# A nanobody against a substrate-binding domain

An isoleucine near the end of the target chain offers a branched, hydrophobic side chain beside a run of charged residues. It belongs to a substrate-binding domain-containing protein from Actinomycetes, and the binder is a nanobody (VHH). All structures and binding changes here come from computation, not from laboratory measurement.

Target sequence: MSGERAMRRLLERRPDVDAVLAASDQMAVGALGALRRAGRRVPDDVAVVGFDDAPVARQVRPRLTTVRQPAEDLGARLARELRACTGGRPNTERGVVLRTKLIIRESG

Starting nanobody: QVQLVESGGGLVQPGGRLRLSCAASGFTSPPSAAQWYRQSPGTERELVAAILRPLGLTDYGDSVKGRFTISRDNAKTTVYLEMNSLKPEDTATYYCSAYHGGRQYWGRGTQVTVSS

The two are predicted to dock like this:
Amino acid sequence: MSGERAMRRLLERRPDVDAVLAASDQMAVGALGALRRAGRRVPDDVAVVGFDDAPVARQVRPRLTTVRQPAEDLGARLARELRACTGGRPNTERGVVLRTKLIIRESG
Amino acid sequence: QVQLVESGGGLVQPGGRLRLSCAASGFTSPPSAAQWYRQSPGTERELVAAILRPLGLTDYGDSVKGRFTISRDNAKTTVYLEMNSLKPEDTATYYCSAYHGGRQYWGRGTQVTVSS
Repeated sequence: MSGERAMRRLLERRPDVDAVLAASDQMAVGALGALRRAGRRVPDDVAVVGFDDAPVARQVRPRLTTVRQPAEDLGARLARELRACTGGRPNTERGVVLRTKLIIRESG
Repeated sequence: QVQLVESGGGLVQPGGRLRLSCAASGFTSPPSAAQWYRQSPGTERELVAAILRPLGLTDYGDSVKGRFTISRDNAKTTVYLEMNSLKPEDTATYYCSAYHGGRQYWGRGTQVTVSS
């Protein structure tokens, strides 16, 4: 279900909603569109948080607060290869700890 | 007018605790997100803790994780930072920040000094 349609249905069922966590940044962008058309201000009336920290999170207005997975999850093989080239130069032996990180912007 | 006012800073011994408060006024609705930042002289301002309206999601700087707790009241007009097990490295000016109307607002800061 698109983020826009999902948000419209949520507003019909819960007009008092004041915060939304979307499953992806793309869904969050759809939610922003639906909220704007419904006359709801983001973040003042409804806070919106996305997921992934995709490039679109910086391209929309308001810019999207989102959750960043470490780049290593998506390119773990690449990060290990880059770490091996870069991290192998000095006497490095520390492991890479993968973590989610909240990226705070204007939407949420 | 929109205003954020921090309080609760002071001088405390290592291992001590403090509770910072940030009172928000002039907001037409409760802030969607609130953060604490800190800055020592000669350093960049760094995120200490954040709390968001969706599900009360929180995040912390690595150096304070497990020692500091961000929270807010039921009306979401006051944001708190509980600081436990304080270290000299926590010495800084602590700033409250929040978004409103698509803009980020800042308080004037409150000084926390951790010294023996």

Numbering is sequential along each chain, without an antibody numbering scheme. That isoleucine is target Ile104, and the starting nanobody meets it with Gln35, Leu47 and Ala50. Nearby, CDR2 covers target Ala19, Val20, Leu21 and Leu102, while CDR3 reaches target Asp44. Each trial makes substitutions in the nanobody and is compared with the parent, the best design so far.

## CDR1 and CDR2 against the strands

Trial 1. What happens with S32Y+L55G?

Prediction: The variant underperforms in silico. In the parent, CDR1 Ser32 rests against target Pro43 and Ala47, and CDR2 Leu55 grazes target Leu21. The variant has no reliable placement, so crowding by tyrosine and loosening of the loop by glycine are only possibilities.

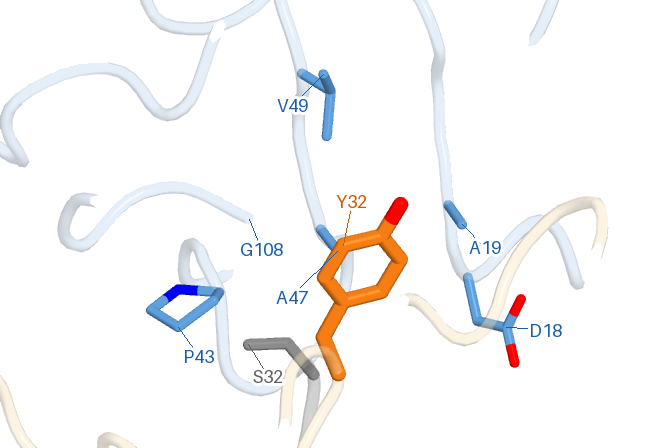
S32Y near target Pro43 and Ala47, with the variant laid onto the parent's pose; old side chains are gray, new ones orange and target residues blue. Dashes in these pictures mark polar contacts in a single prediction; some don't hold up in repeat predictions, and the text doesn't count them.

Trial 2. How does L52I+D59A, both in CDR2, compare?

Prediction: Binding is predicted to weaken, and the pose becomes uncertain. Binder Leu52 lies against target Thr65 and Leu102, while binder Asp59 forms a salt bridge with target Lys101 and a hydrogen bond to the Leu102 backbone. Alanine can make neither polar interaction, and isoleucine's earlier branch may also alter the fit.

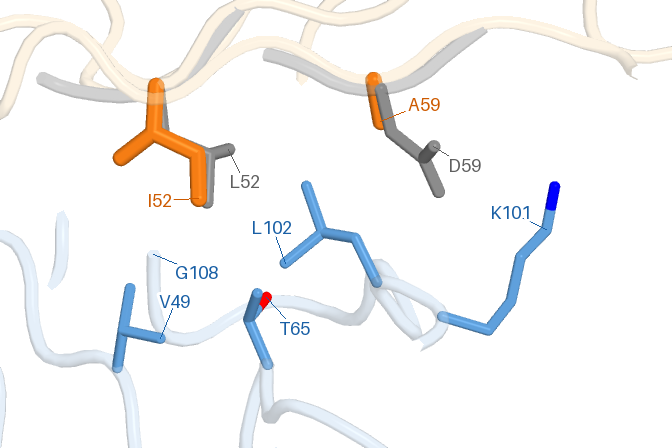
L52I+D59A laid onto the parent's pose, near target Thr65, Lys101 and Leu102.

Trial 3. What follows from L57V+D59G?

Prediction: This pair is predicted to bind more weakly, with no dependable pose. Valine shortens the CDR2 side chain that touches target Leu21, and glycine removes the carboxylate facing target Lys101. Either loss could matter.

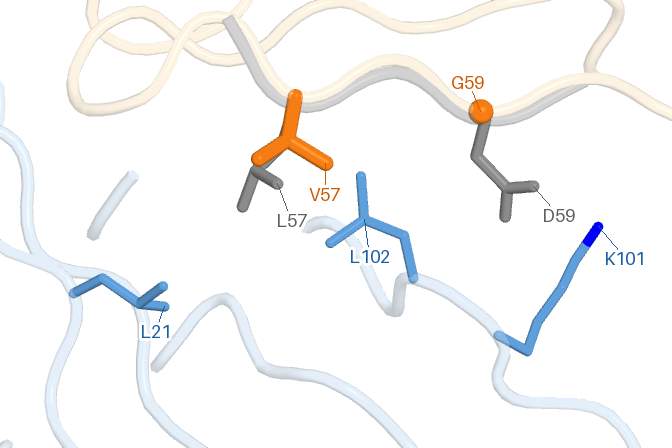
L57V+D59G laid onto the parent's pose, beside target Leu21, Lys101 and Leu102.

Trial 4. And L57F+D59S, at the same positions?

Prediction: It also underperforms in silico. Phenylalanine brings more bulk to the position facing target Leu21, while serine can hydrogen-bond but lacks aspartate's charge. No trustworthy pose emerges. Losing binder Asp59 is common to trials 2 to 4, which makes it a suspect.

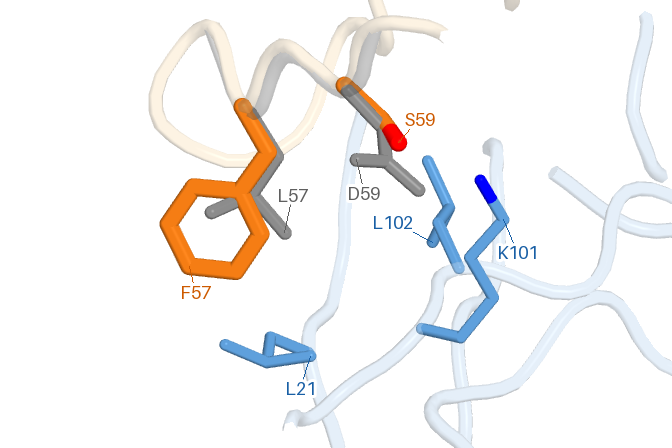
L57F+D59S laid onto the parent's pose, beside target Leu21, Lys101 and Leu102.

Trial 5. What does S32H+P54A do?

Prediction: It is predicted to bind far more tightly and becomes the parent. Binder His32 keeps serine's contact with target Pro43, trades Ala47 for Glu106 and Gly108, and hydrogen-bonds to the Arg105 backbone. Its polar ring seems suited to this end of the target chain.

Binder Ala54 only brushes the hydrophobic patch around target Ala19 and Val49, where proline sat closely. Elsewhere, binder Ala33 gains target Ile104 and binder Leu52 gains target Gly108, while binder Ser29 loses its bond to target Asp44 and binder Arg53 stops packing against target Asp18 and Ala19. The nanobody appears to settle differently, and neither substitution can take sole credit.

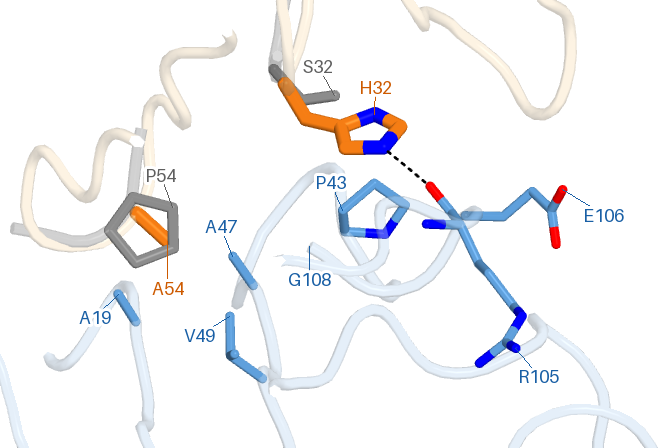
S32H+P54A, with the old binder laid onto the new pose, near target Ala19, Pro43, Val49, Arg105, Glu106 and Gly108.

## The polar contacts and the edge of CDR2

Trial 6. How does D59M+Y99D fare?

Prediction: It is predicted to weaken binding greatly, and the complex cannot be placed with confidence. In this parent, binder Asp59 lies against target Lys101 and still bonds to the Leu102 backbone, while CDR3 Tyr99 covers target Ile104. Methionine gives up the carboxylate and aspartate replaces a ring with a charge, so both changes may be poorly matched.

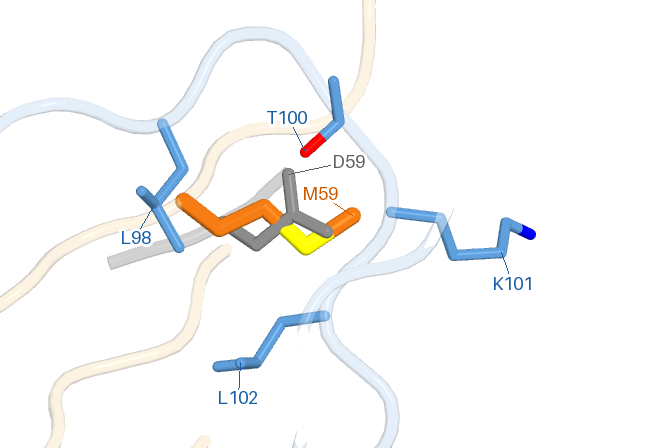
D59M near target Thr100, Lys101 and Leu102.

Trial 7. What is the effect of R53K+G102L?

Prediction: Computed binding is essentially unchanged, and the parent stays. Binder Arg53 hydrogen-bonds to the backbone of target Pro43, whereas lysine finds no lasting partner. In CDR3, leucine packs against target Glu106, which glycine scarcely reaches. Binder Tyr99 gains contact with target Arg105 as binder His32 loses its bond there, so gains and losses may cancel.

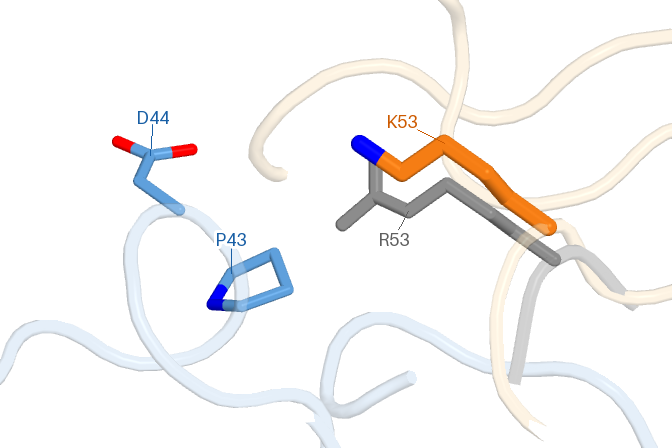
R53K beside target Pro43 and Asp44.

Trial 8. Where does G56S+T58A lead?

Prediction: The design is predicted to bind more weakly. Both CDR2 positions keep their backbone pairing with target Val96, and serine adds a hydrogen bond to target Glu93. However, alanine lacks the threonine hydroxyl that bonds to the Val96 backbone, the pairing with target Leu98 disappears, and binder Asp59 leaves target Lys101. One new bond apparently does not repay these losses.

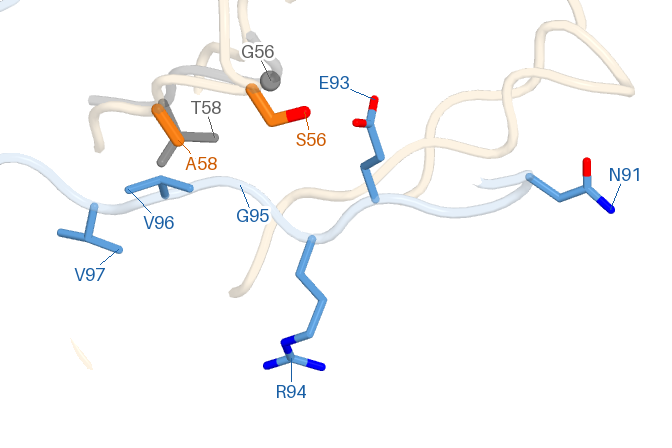
G56S+T58A near target Glu93, Gly95 and Val96.

Trial 9. What about T58L+D59L?

Prediction: This variant underperforms by a wide margin in silico and has no credible pose. Binder Thr58 and Asp59 use their side chains to bond to the target backbone at Val96 and Leu102, respectively. Leucines cannot do so, which may leave those backbone groups without partners.

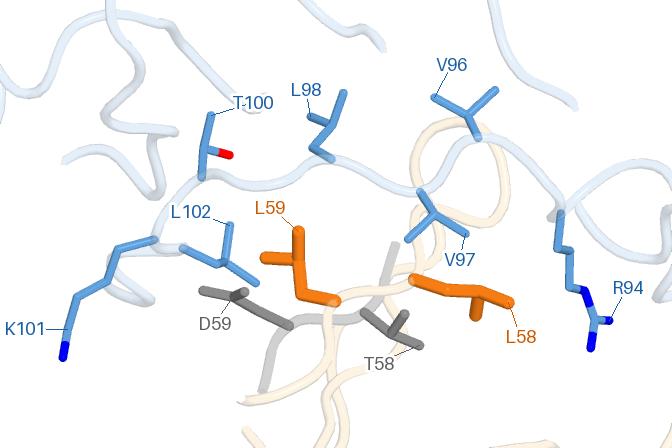
T58L+D59L near target Val96, Leu98, Lys101 and Leu102.

## The Leu21 patch and the Asp44 loop

Trial 10. What changes with L55F+G101H?

Prediction: The pair is predicted to strengthen binding and is carried forward. Binder Leu55 touches target Leu21 and Cys85; phenylalanine keeps both and adds Ala19, Val20, Arg83 and Ala84. In CDR3, Gly101 has no steady contact, but histidine lies against target Asp44 and hydrogen-bonds to it. Binder Arg53 also regains a bond to the target Asp18 backbone. A broad ring on a mostly hydrophobic patch and a donor beside a carboxylate are both plausible contributors.

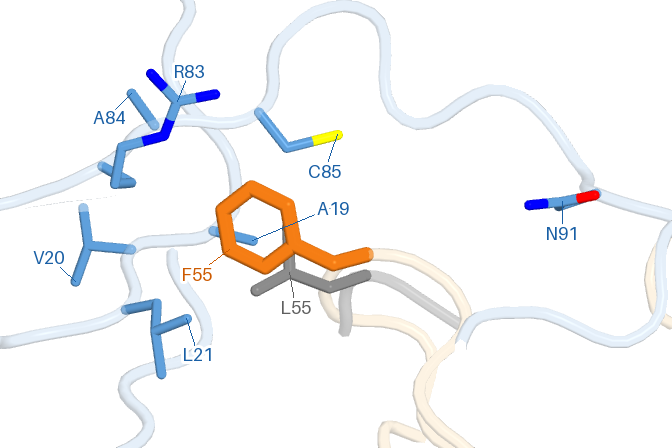
L55F among target Ala19, Val20, Leu21, Arg83, Ala84 and Cys85.

Trial 11. How does I51V+L57M compare?

Prediction: It outperforms the parent in silico and takes its place. Binder Leu57 by now only skims target Val96 and Leu98, whereas the flexible methionine reaches target Val49. That hydrophobic contact may explain the gain. Binder position 51 has no steady target contact with either residue, though an indirect effect is possible.

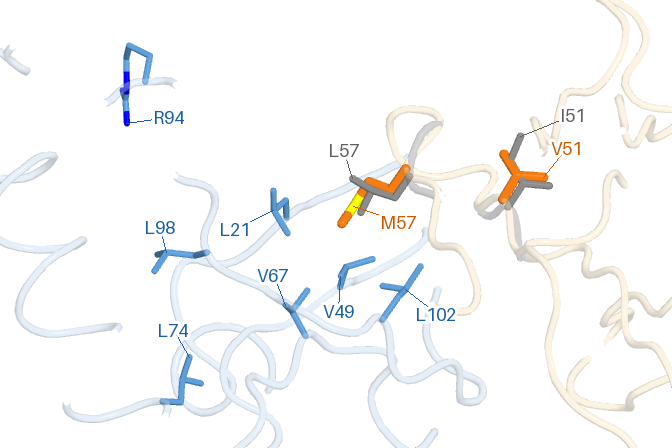
I51V+L57M near target Leu21, Val49 and Leu98.

## Around Ile104 and Ala19

Trial 12. What results from L52F+G102V?

Prediction: Much weaker binding is predicted, and the pose is unresolved. Binder Leu52 sits among target Thr65, Leu102, Ile104 and Gly108, where a rigid ring may not fit. Valine also restricts the CDR3 backbone near target Glu106 more than glycine does, so the cause is uncertain.

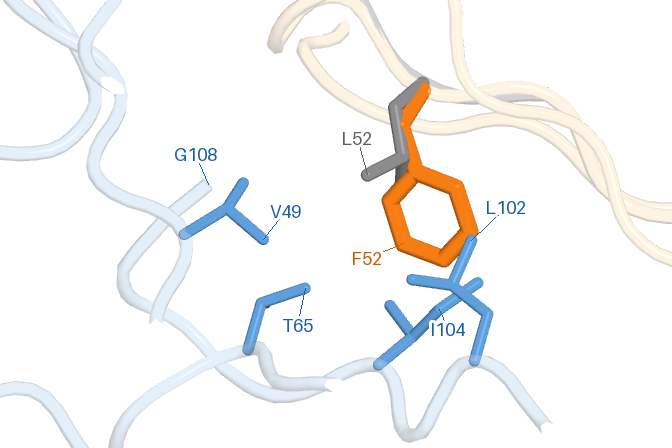
L52F laid onto the parent's pose, among target Thr65, Leu102, Ile104 and Gly108.

Trial 13. What does L52F+A54L give?

Prediction: Again the variant falls far behind in silico, without a reliable placement. It enlarges both binder Leu52, beside target Ile104, and binder Ala54, which lightly touches target Ala19, Ala47 and Val49. Phe52 is shared with trial 12, suggesting that the ring is a problem without proving it.

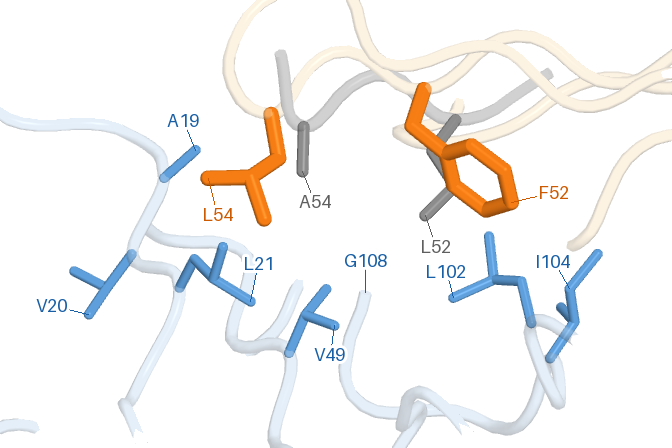
L52F+A54L near target Ala19, Val49, Leu102 and Ile104.

Trial 14. How does A50V+R53G perform?

Prediction: It is predicted to bind far more weakly. Binder Val50 meets target Ile104 more fully than alanine does, and binder Met57 gains target Leu102, but binder Ala33 and Gln35 lose Ile104. Glycine also drops Arg53's bonds to the target backbone at Asp18 and Pro43. Since Arg53 was replaced in trial 7 with no net cost, displacement around Ile104 or glycine's flexibility may matter as much as the lost bonds.

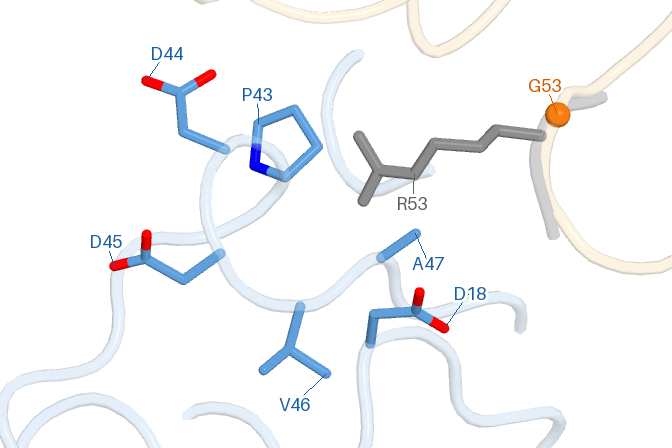
R53G near target Asp18, Pro43 and Asp44.

Trial 15. What happens with A54G+G102S?

Prediction: The substitutions are predicted to weaken binding. Without its methyl group, binder position 54 keeps only a faint contact with target Ala19 and loses Ala47 and Val49. Serine adds contact with target Glu106, but as in trial 7, that comes with no overall gain. The methyl group may usefully fill space or steady CDR2.

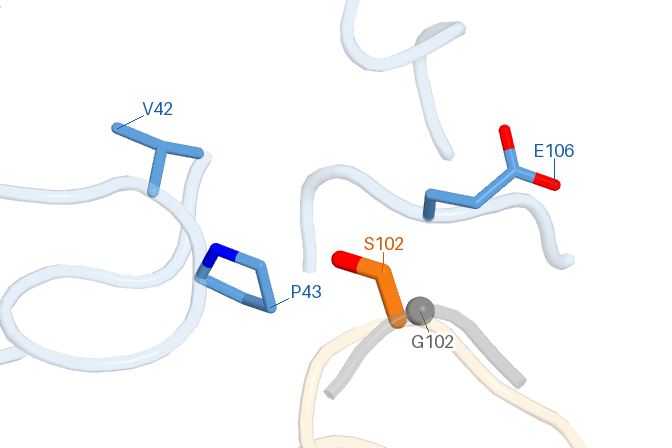
G102S near target Pro43 and Glu106.

Trial 16. What is the effect of A33I+D59Q?

Prediction: The design underperforms heavily in silico. Binder Ile33 touches target Ile104 as alanine does, but binder Gln35 and Leu52 lose that contact, and binder His32 leaves target Glu106. Longer, neutral Gln59 loses target Lys101 and the Leu102 backbone bond, only grazing Leu102 and Ile104. Binder Arg53 gains a salt bridge to target Asp18, which apparently cannot offset these losses.

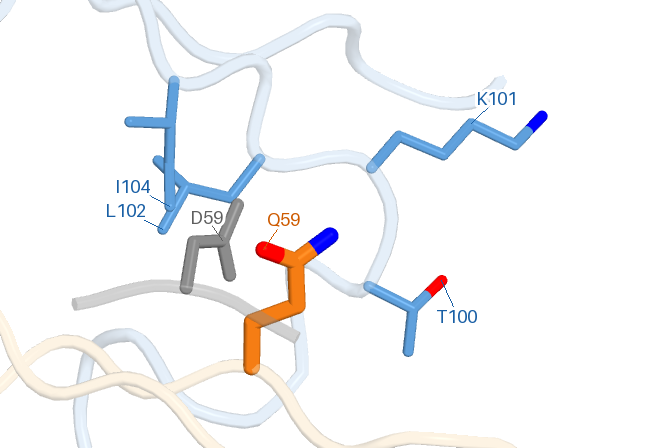
D59Q near target Lys101, Leu102 and Ile104.

Trial 17. How does L52M+A54V fare?

Prediction: It is predicted to bind more weakly. Binder Met52 keeps leucine's partners, and binder Val54 presses more closely on target Ala19 and Ala47. Binder Phe55 and Met57 gain packing, and binder Tyr99 bonds to the target Ile104 backbone, yet binder Arg53 loses its bonds to target Asp18 and Pro43. With gains on several sides, the contacts do not clearly explain the decline.

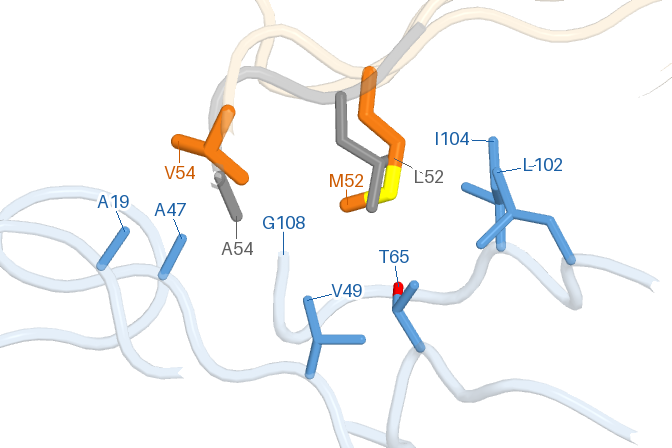
L52M+A54V near target Ala19, Ala47, Thr65, Leu102 and Ile104.

Trial 18. What follows from Q35L+A54L?

Prediction: A large loss of binding is predicted. Binder Leu35 keeps glutamine's contact with target Ile104, and binder Leu54 packs against target Ala19, Leu21 and Val49, where alanine makes only light contact with the patch. Meanwhile, binder Ala33 loses Ile104, binder Phe55 loses Ala19, and binder Arg53 loses its bond to target Pro43. The added bulk may make contacts at its neighbors' expense.

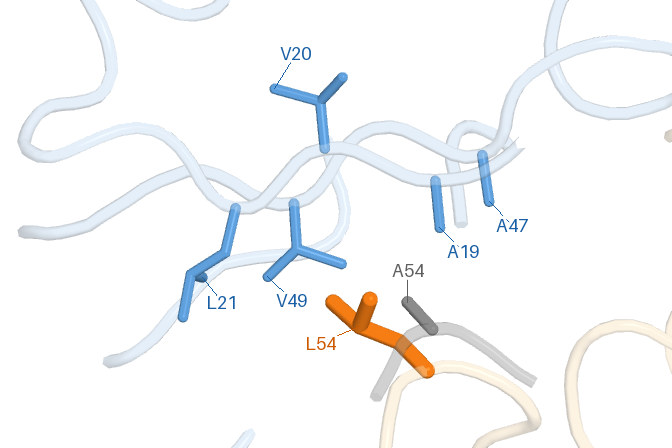
A54L near target Ala19, Leu21 and Val49.

## The resulting design

The best design is the one from trial 11, carrying S32H+I51V+P54A+L55F+L57M+G101H. It is predicted to bind far more tightly than the starting nanobody, although its modelled interface is only moderately confident.

Final nanobody: QVQLVESGGGLVQPGGRLRLSCAASGFTSPPHAAQWYRQSPGTERELVAAVLRAFGMTDYGDSVKGRFTISRDNAKTTVYLEMNSLKPEDTATYYCSAYHHGRQYWGRGTQVTVSS

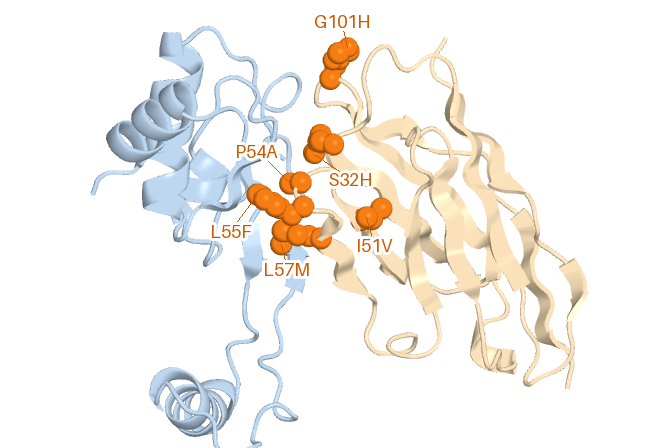
The whole final complex, with the target pale blue, the binder pale orange and side chains that differ from the start as orange spheres.

## What this target wants from a binder

Because the substitutions come in pairs, these preferences are inferences. The predictions favor surrounding target Ile104 with binder Ala33, Gln35, Leu52 and Tyr99. On the neighboring hydrophobic strands, they favor an aromatic Phe55 over target Ala19, Val20 and Leu21, a flexible Met57 against target Val49, and a small alanine at binder position 54.

At the polar margins, they favor binder His32 bonding to the target Arg105 backbone, binder His101 bonding to target Asp44, and binder Asp59 bonding to the target Leu102 backbone. Target Lys101 lies against Asp59, hydrogen-bonds to the backbone of framework Tyr60 and forms a salt bridge with framework Asp62. Binder Arg53 adds bonds to the target backbone but appears more negotiable.

The predictions disfavor every tested variant that replaces binder Asp59, Leu52 or Thr58, or moves position 54 away from alanine. Above all, they argue against extra bulk that gains a local contact while pulling neighboring residues off target Ile104.